Scientist: An aspartate on a target loop sits against the heavy chain of this antibody Fv. The target is a RusA family crossover junction endodeoxyribonuclease from Roseobacteraceae.

Target: MNDDVFHEVTLPLEFMVSGTPVSLQGSPKSKSAWKQEVRKAVHATVPEGAWLFEHKISVTIYDFPADTPAGDVDNIVKVILDAMNGTVYADDNQVARVAVQRFLPEEVANFTDPPNVVAKAMAIGDPPFVFIRVSDDPIGEAQ

Starting Fv: VH: QVQLVQSGAELKKPGSSVKVSCKASGYTFTSSFVNWVKQAPGQGLEWIGRIGFNTGKTHYNQDFKDKATLTVDKSTNTAYMELSSLRSEDTAVYYCAREENNYITDWGQGTLVTVSS VL: DIQMTQSPSTLSASVGDRVTITCKASENINNDLSWYQQKPGKAPKLLIYGASRLQTGVPSRFSGSGSGTDFTLTISSLQPDDFATYYCGQLSSPLWTFGQGTKVEVK

The predicted pose of the binder on its target:
């Protein structure tokens, strides 16, 4: 056994999930399908053999819809967090901070000089998608 | 099982244009970008530009903004690159490439475009 | 634009050798660096993403390290299949740039 073959997951962990996030009010099947998409994106970003974080974390969610969504932005949070439970972290009580922000297409089109994390999200995704950042900074990108 | 299949080799005269296709299979429409990359004989990789498959939004290397035009056809799951006003220095293999999460995960097999008088 | 400088440009090596290739970015790119392998007449292939994360199906003799501006690709024991040209690449929103390449050839 060689400990240097295990890949430690480095925070921040950042990835996009393609598609329109399913709200808490969605059907069980649509929620399950969306959770599977989140988990696939996690696995594509996290090395094989990596382990779950066991300390407090901060989760930032940027939602980039293709058009104006019908539902409230906070309705997408729980399903995403549930998908990461068991793949990124072991227990929901580890999530000390959640930030969620929706960026409508017209806002993105007129956005000059966005903050670095938002600029990165806008660079890697073509709407609709969700960008997820997991960090161990209790302040996160709020400053 | 993502596969990117490009159109075949082209032999062109100076001053003409060429349109290279890149058909994706093994996935549904995604929120990722399709990139185009030039590799001249014996040279490295040179990024041309990219196009968002859902929105058609484009970004170009400044050196190619007057040379290349990128388009997509969502109904056929195909991306296109058109090169205009061809010159001998445009002779190269051109790759399409699928971007996922800040990395290029899949490459087409390449299309040789030869420009000779 | 961020410039990516690879060294060496060409490297002669024998099967079994430990091979090290470096890539230097003109600005801090955190860990947003990927490595690609290209064999003659073939398309490039993703080896390493996130500076150090091995793509599925890539042999464990390949590894990546570094962050910020200085990055390294290592082949711990070169195999006949590893004679190829290697490129680093990065996306600096919204522009891609690649290193000029490192050709690993038979000594």
């Amino acid at each position: 056994m060689n400990d240097d073959v295990f890949h430690e997951v480095t925070l921040p962990l950042e990835f996009m999930v393609s598609g329109t996030p399913v709200s808490l009010q969605g059907s069980p099947k649509s929620k399950s399908a969306w959770k599977q998409e989140v988990r696939k994106a996690v696995h594509a970003t996290v090395p094989e053999g990596a382990w779950l974080f066991e300390h407090k974390i901060s989760v930032t969610i940027y939602d980039f819809p293709a058009d104006t969504p019908a539902g409230d932005v906070d309705n997408i949070v729980k399903v995403i967090l549930d998908a990461m439970n068991g793949t990124v972290y072991a227990d929901d009580n580890q999530v000390a901070r959640v930030a969620v922000q929706r960026f409508l297409p017209e806002e993105v089109a007129n956005f000059t000089d966005p903050p670095n994390v938002v600029a990165k999200a806008m660079a890697i995704g073509d709407p609709p998608f969700v960008f997820i950042r997991v960090s161990d900074d209790p302040i996160g990108e709020a400053q | 099982q993502v596969q990117l299949v490009q159109s075949g080799a082209e032999l062109k005269k100076p001053g003409s244009s060429v349109k290279v296709s890149c058909k994706a299979s093994g996935y549904t429409f995604t929120s990722s970008f399709v990139n185009w990359v030039k590799q001249a004989p014996g040279q490295g990789l040179e990024w041309i530009g990219r196009i968002g498959f859902n929105t058609g939004k484009t970004h170009y290397n400044q050196d190619f903004k007057d040379k290349a035009t990128l388009t997509v056809d969502k109904s056929t799951n195909t991306a296109y690159m058109e090169l205009s006003s061809l010159r001998s220095e445009d002779t190269a293999v051109y790759y399409c490439a699928r971007e996922e999460n800040n990395y290029i995960t899949d490459w087409g097999q390449g299309t040789l475009v030869t420009v000779s008088s | 634009d961020i410039q990516m400088t690879q060294s060496p440009s060409t490297l002669s090596a024998s099967v079994g050798d430990r091979v090290t290739i470096t890539c230097k970015a003109s600005e801090n790119i955190n860990n947003d660096l990927s490595w690609y392998q290209q064999k003659p007449g073939k398309a490039p292939k993703l080896l390493i993403y996130g500076a150090s994360r091995l793509q599925t199906g890539v042999p464990s003799r390949f590894s990546g390290s570094g962050s910020g501006t200085d990055f390294t690709l290592t082949i711990s024991s070169l195999q006949p299949d590893d004679f190829a040209t290697y490129y680093c690449g990065q996306l600096s929103s919204p522009l891609w740039t690649f290193g000029q390449g490192t050709k690993v050839e038979v000594k």

Colleague: That is target Asp126, numbering sequentially along each chain. All structures and binding effects here are computed and would need testing experimentally.

Scientist: How does binding shift, if at all, with heavy Phe33→Arg?

Colleague: Downward, in the prediction. Phe33, in CDR-H1, rests against target Ile124, Gly125 and Asp126. Arginine could pair with the aspartate, but this mutant cannot be placed reliably.

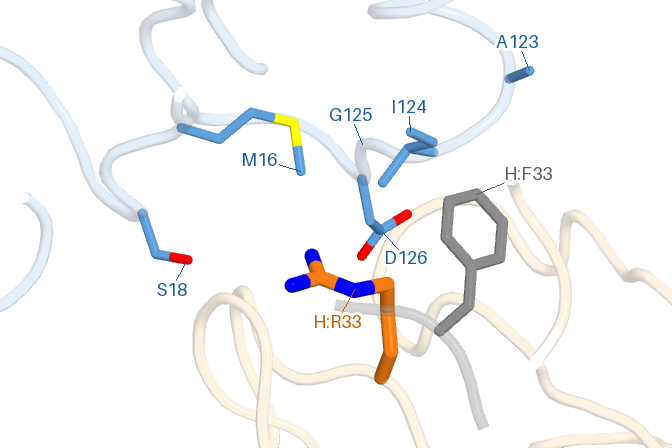
Heavy Phe33→Arg near target Ile124, Gly125 and Asp126, with the old side chain gray, the new orange and target residues blue. The close-ups each come from a single predicted structure, whose polar contacts are dashed; the text follows the consensus of the predictions, so the two can differ.

Scientist: Describe the affinity change from light Asn30→Asp.

Colleague: Predicted affinity falls. This CDR-L1 asparagine has no lasting target contact, and the mutant's placement is uncertain, so contacts offer no explanation.

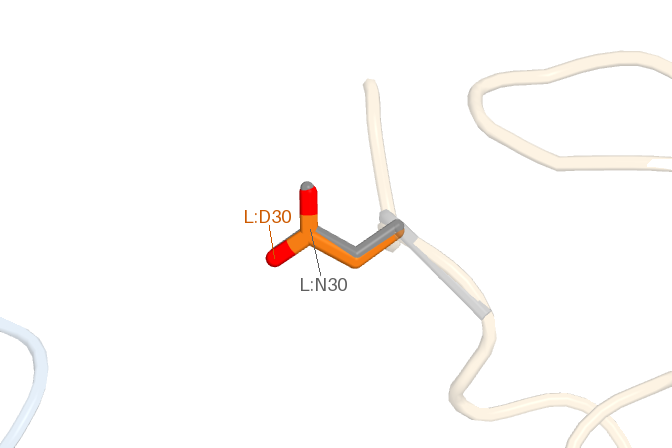
Light Asn30→Asp, overlaid on the parent pose, with no target residue close enough to draw.

Scientist: How does heavy Gly52→Gln/Thr55→Ala alter the interaction?

Colleague: The modelled interaction is diminished. In CDR-H2, Gly52 grazes target Asp126, while Thr55 hydrogen-bonds to it through backbone and side chain. No dependable pose emerges; crowding by glutamine or the missing hydroxyl could be responsible.

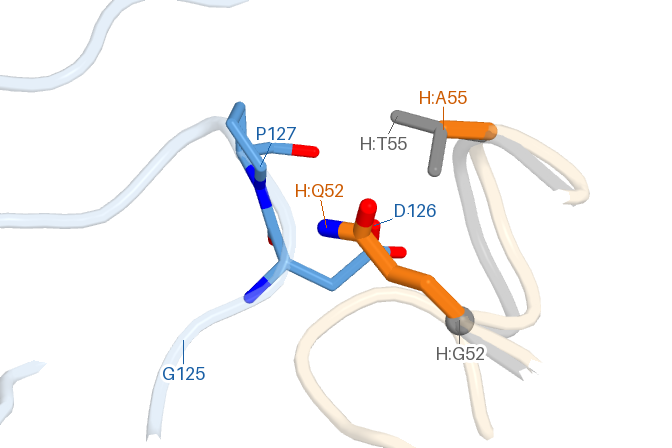
Heavy Gly52→Gln/Thr55→Ala, overlaid on the parent pose, near target Gly125, Asp126 and Pro127.

Scientist: Heavy Glu99→Phe/light Ser93→Tyr: better, worse or a tie?

Colleague: Predicted better, so this becomes the parent sequence. In CDR-L3, Ser93 only brushes target Ala123, whereas tyrosine lies against Ala119, Met122 and Ala123, a helical surface suited to a ring. In CDR-H3, Glu99 skims target Ile124 and phenylalanine finds no stable contact. The pose also moves, and neither edit can take sole credit.

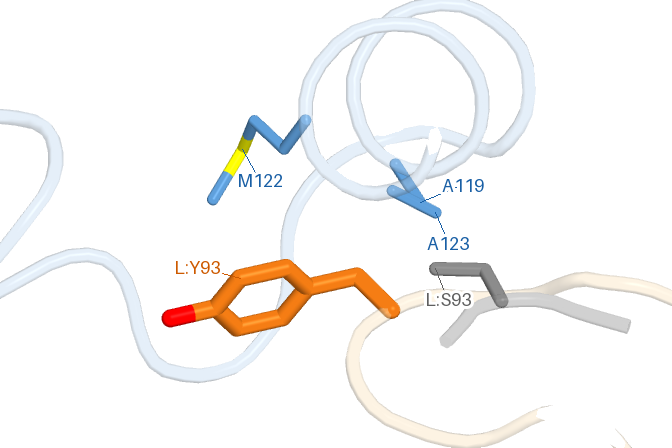
Light Ser93→Tyr beside target Ala119, Met122 and Ala123.

Scientist: Does binding shift with light Asp32→Tyr/Arg53→Phe?

Colleague: Hardly, by prediction, so the parent sequence stays. In CDR-L1, Asp32 salt-bridges target Lys120 but sits near like-charged Glu14; tyrosine instead hydrogen-bonds to Glu14 and the Pro12 backbone. In CDR-L2, position 53 trades backbone bonds with target Thr10 and Pro12 for packing against His7, Val46 and Pro47. Gains and losses may cancel.

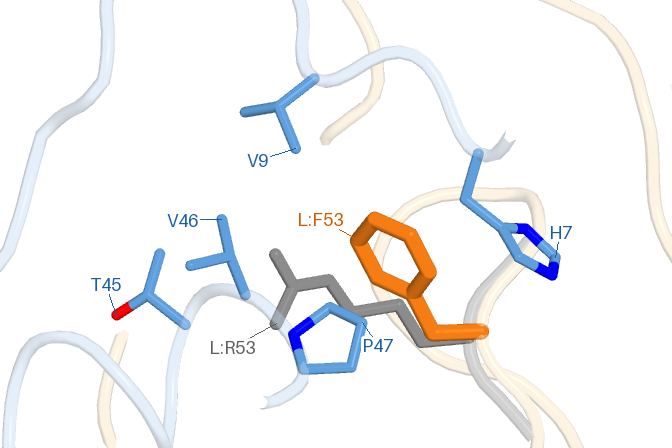
Light Arg53→Phe near target His7, Val46 and Pro47, with the old binder overlaid on the new pose.

Scientist: What does heavy Phe53→Ser/light Leu91→Ile do to affinity?

Colleague: Predicted affinity falls. Heavy position 53 keeps its backbone bond to target Asp126. But light Leu91 nestles against target Ala123 and Ile124, while isoleucine, branching nearer the backbone, scarcely reaches Ile124. Heavy Ser31 also loses its hold on target Ser18 and Asp126. Either edit could be responsible.

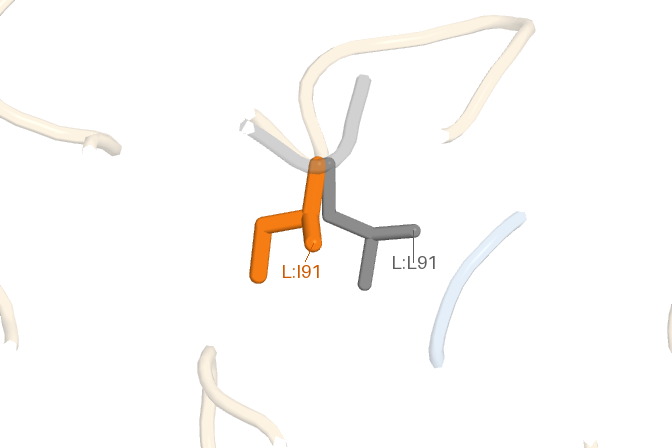
Light Leu91→Ile, with the old binder overlaid on the new pose and no target residue close enough to draw.

Scientist: How does heavy Phe33→Arg/Tyr103→Phe alter the interaction?

Colleague: The modelled interaction is enhanced, and both edits join the parent sequence. Arg33 retains the ring's packing partners, adding a salt bridge with target Asp126 and hydrogen bonds to the Met122, Ile124 and Gly125 backbone. In CDR-H3, Tyr103 only grazes target Glu14 and Lys120; phenylalanine settles against both, plus Ile124 and Phe131. Since Arg33 alone fared worse earlier, its value seems to depend on its surroundings.

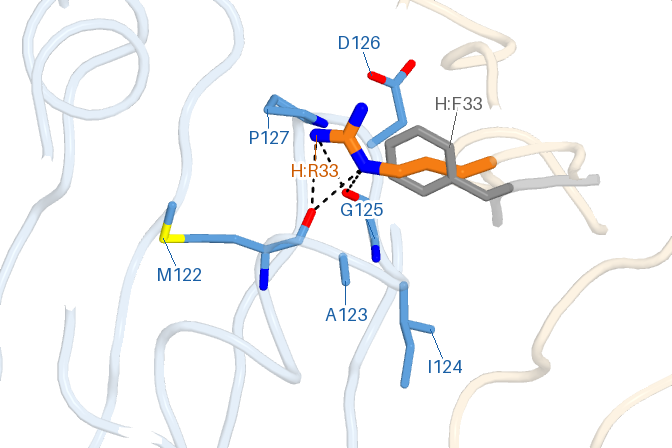
Heavy Phe33→Arg beside target Met122 through Pro127.

Scientist: How would you tag heavy Thr55→Asp/Phe103→Arg?

Colleague: Far worse, as predicted, with no reliable pose. Aspartate replaces a hydrogen-bond partner of target Asp126 with a like charge, and arginine brings charge where Phe103 meets greasy target Ile124 and Phe131. Either could be costly.

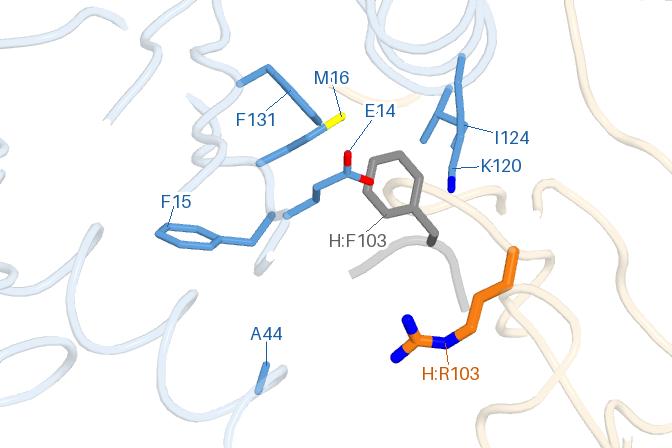
Heavy Phe103→Arg, overlaid on the parent pose, near target Glu14, Lys120, Ile124 and Phe131.

Scientist: Is there a binding shift with heavy Arg33→Lys?

Colleague: Essentially none is predicted, and arginine stays. Lysine keeps the bonds to the target backbone at Met122, Ile124 and Gly125 but lacks the Asp126 salt bridge, suggesting that bridge is dispensable.

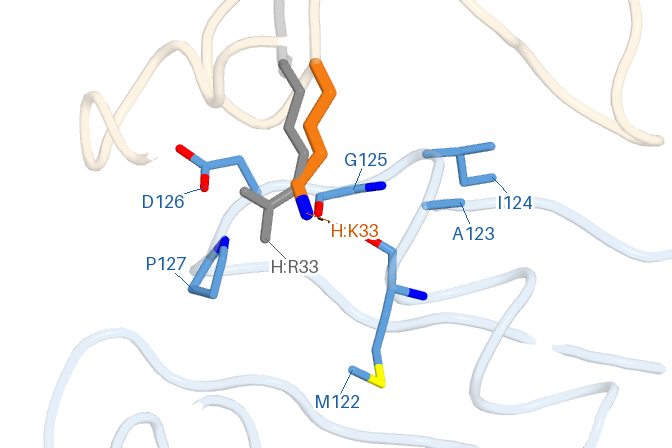
Heavy Arg33→Lys beside target Met122 through Pro127.

Scientist: Describe the affinity change from heavy Asn54→Trp/Thr55→Gly.

Colleague: Predicted affinity falls sharply. Both original residues hydrogen-bond to target Asp126, and Asn54 also to the Pro127 backbone. The mutant's pose is unresolved, but a bulky ring beside a flexible glycine plausibly disrupts this polar turn.

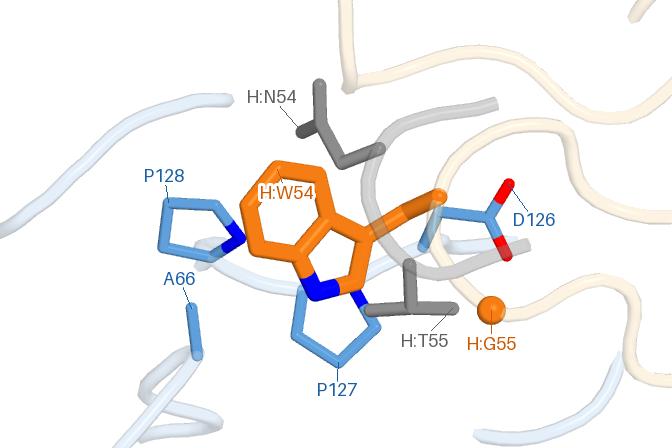
Heavy Asn54→Trp/Thr55→Gly near target Asp126, Pro127 and Pro128.

Scientist: What happens to the interaction with heavy Asn54→Gly/Phe103→Tyr?

Colleague: It is greatly diminished in the model, without a trustworthy pose. Glycine removes the amide that reaches target Pro127, and tyrosine restores a hydroxyl near target Ile124 and Phe131. Earlier parents tolerate Tyr103, which points toward Asn54 without isolating it.

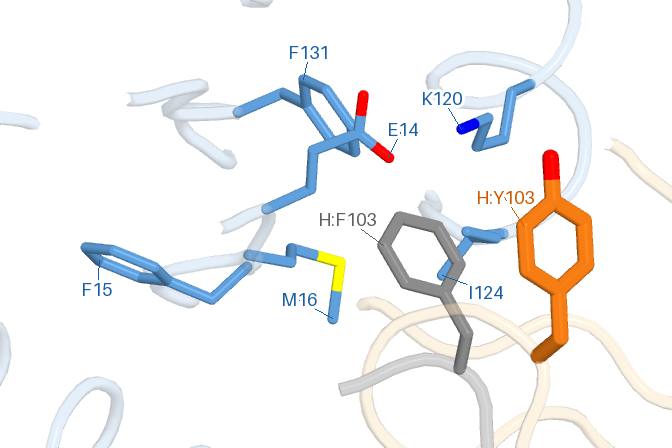
Heavy Phe103→Tyr near target Glu14, Lys120, Ile124 and Phe131.

Scientist: Better, worse or a tie for heavy Asn102→Phe?

Colleague: Predicted far better, making it the parent sequence. This CDR-H3 asparagine bonds to the target Ala44 backbone and touches Thr45. Phenylalanine instead lodges among target Glu14, Met16, Val117, Lys120, Ala121 and Phe131, probably burying a largely nonpolar pocket. The pose shifts: heavy Phe103 leaves target Lys120, heavy Thr28 reaches Lys40 and Ala44, and heavy Phe29 reaches Met16.

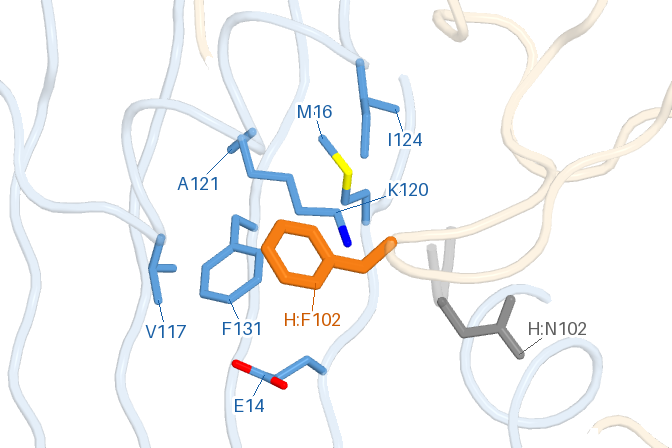
Heavy Asn102→Phe among target Met16, Val117, Lys120 and Phe131, with the old binder overlaid on the new pose.

Scientist: Which way does binding shift with light Arg53→Asn?

Colleague: Steeply downward, by prediction, so Arg53 stays. It hydrogen-bonds to the target Pro12 backbone, while asparagine holds no contact, and the new heavy Thr28 and Phe29 contacts vanish. Given the earlier tie involving phenylalanine, reach may matter more than charge.

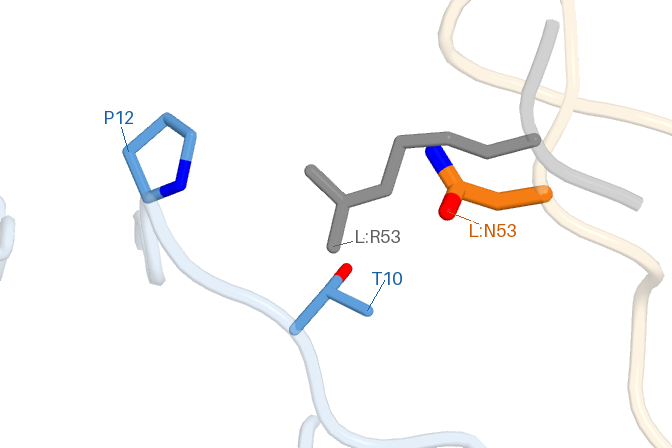
Light Arg53→Asn near target Thr10 and Pro12.

Scientist: How does affinity respond to heavy Glu100→Gly/light Asn30→Asp?

Colleague: Predicted affinity drops heavily, and neither edit is kept. Light Asp30 hydrogen-bonds to target Asn116, which asparagine only skims. Heavy Glu100 has no persistent contact and glycine just brushes target Ile124, yet those heavy Thr28 and Phe29 contacts disappear again. Glycine may loosen CDR-H3, though Asp30 alone also fared worse.

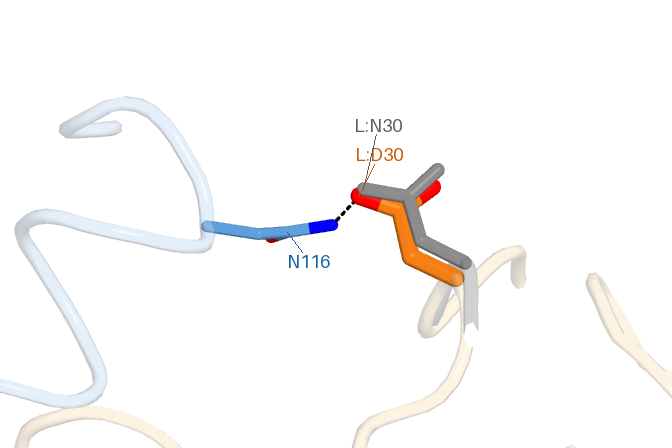
Light Asn30→Asp beside target Asn116.

Scientist: Which design comes out best overall?

Colleague: The one carrying heavy Phe33→Arg/Glu99→Phe/Asn102→Phe/Tyr103→Phe and light Ser93→Tyr. It has a confidently modelled interface and is predicted to bind far better than the start.

Final Fv: VH: QVQLVQSGAELKKPGSSVKVSCKASGYTFTSSRVNWVKQAPGQGLEWIGRIGFNTGKTHYNQDFKDKATLTVDKSTNTAYMELSSLRSEDTAVYYCARFENFFITDWGQGTLVTVSS VL: DIQMTQSPSTLSASVGDRVTITCKASENINNDLSWYQQKPGKAPKLLIYGASRLQTGVPSRFSGSGSGTDFTLTISSLQPDDFATYYCGQLSYPLWTFGQGTKVEVK

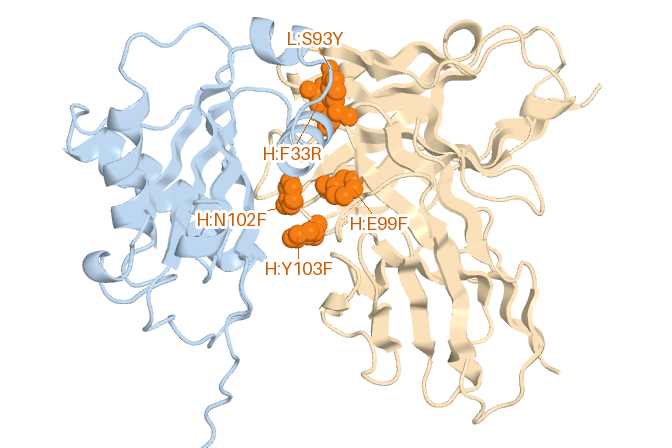
The final complex, target pale blue and binder pale orange, with side chains that differ from the start as orange spheres.

Scientist: So what does this target want?

Colleague: The predictions favor nonpolar packing beside a hydrogen-bonded loop. The clearest gain is heavy Phe102, in the pocket around target Met16, Val117 and Phe131. Light Leu91 and Tyr93 cover the helix around target Ala123. The target's Asp126 loop suits small polar residues at heavy 31, 54 and 55, with arginine or lysine at heavy 33 bonding to the nearby backbone. Light 53 seems to need a large side chain.

They disfavor shortening light 53 and placing aspartate at light 30. On evidence from paired edits only, they also disfavor replacing heavy Asn54 or Thr55, arginine at heavy 103 and glycine at heavy 100.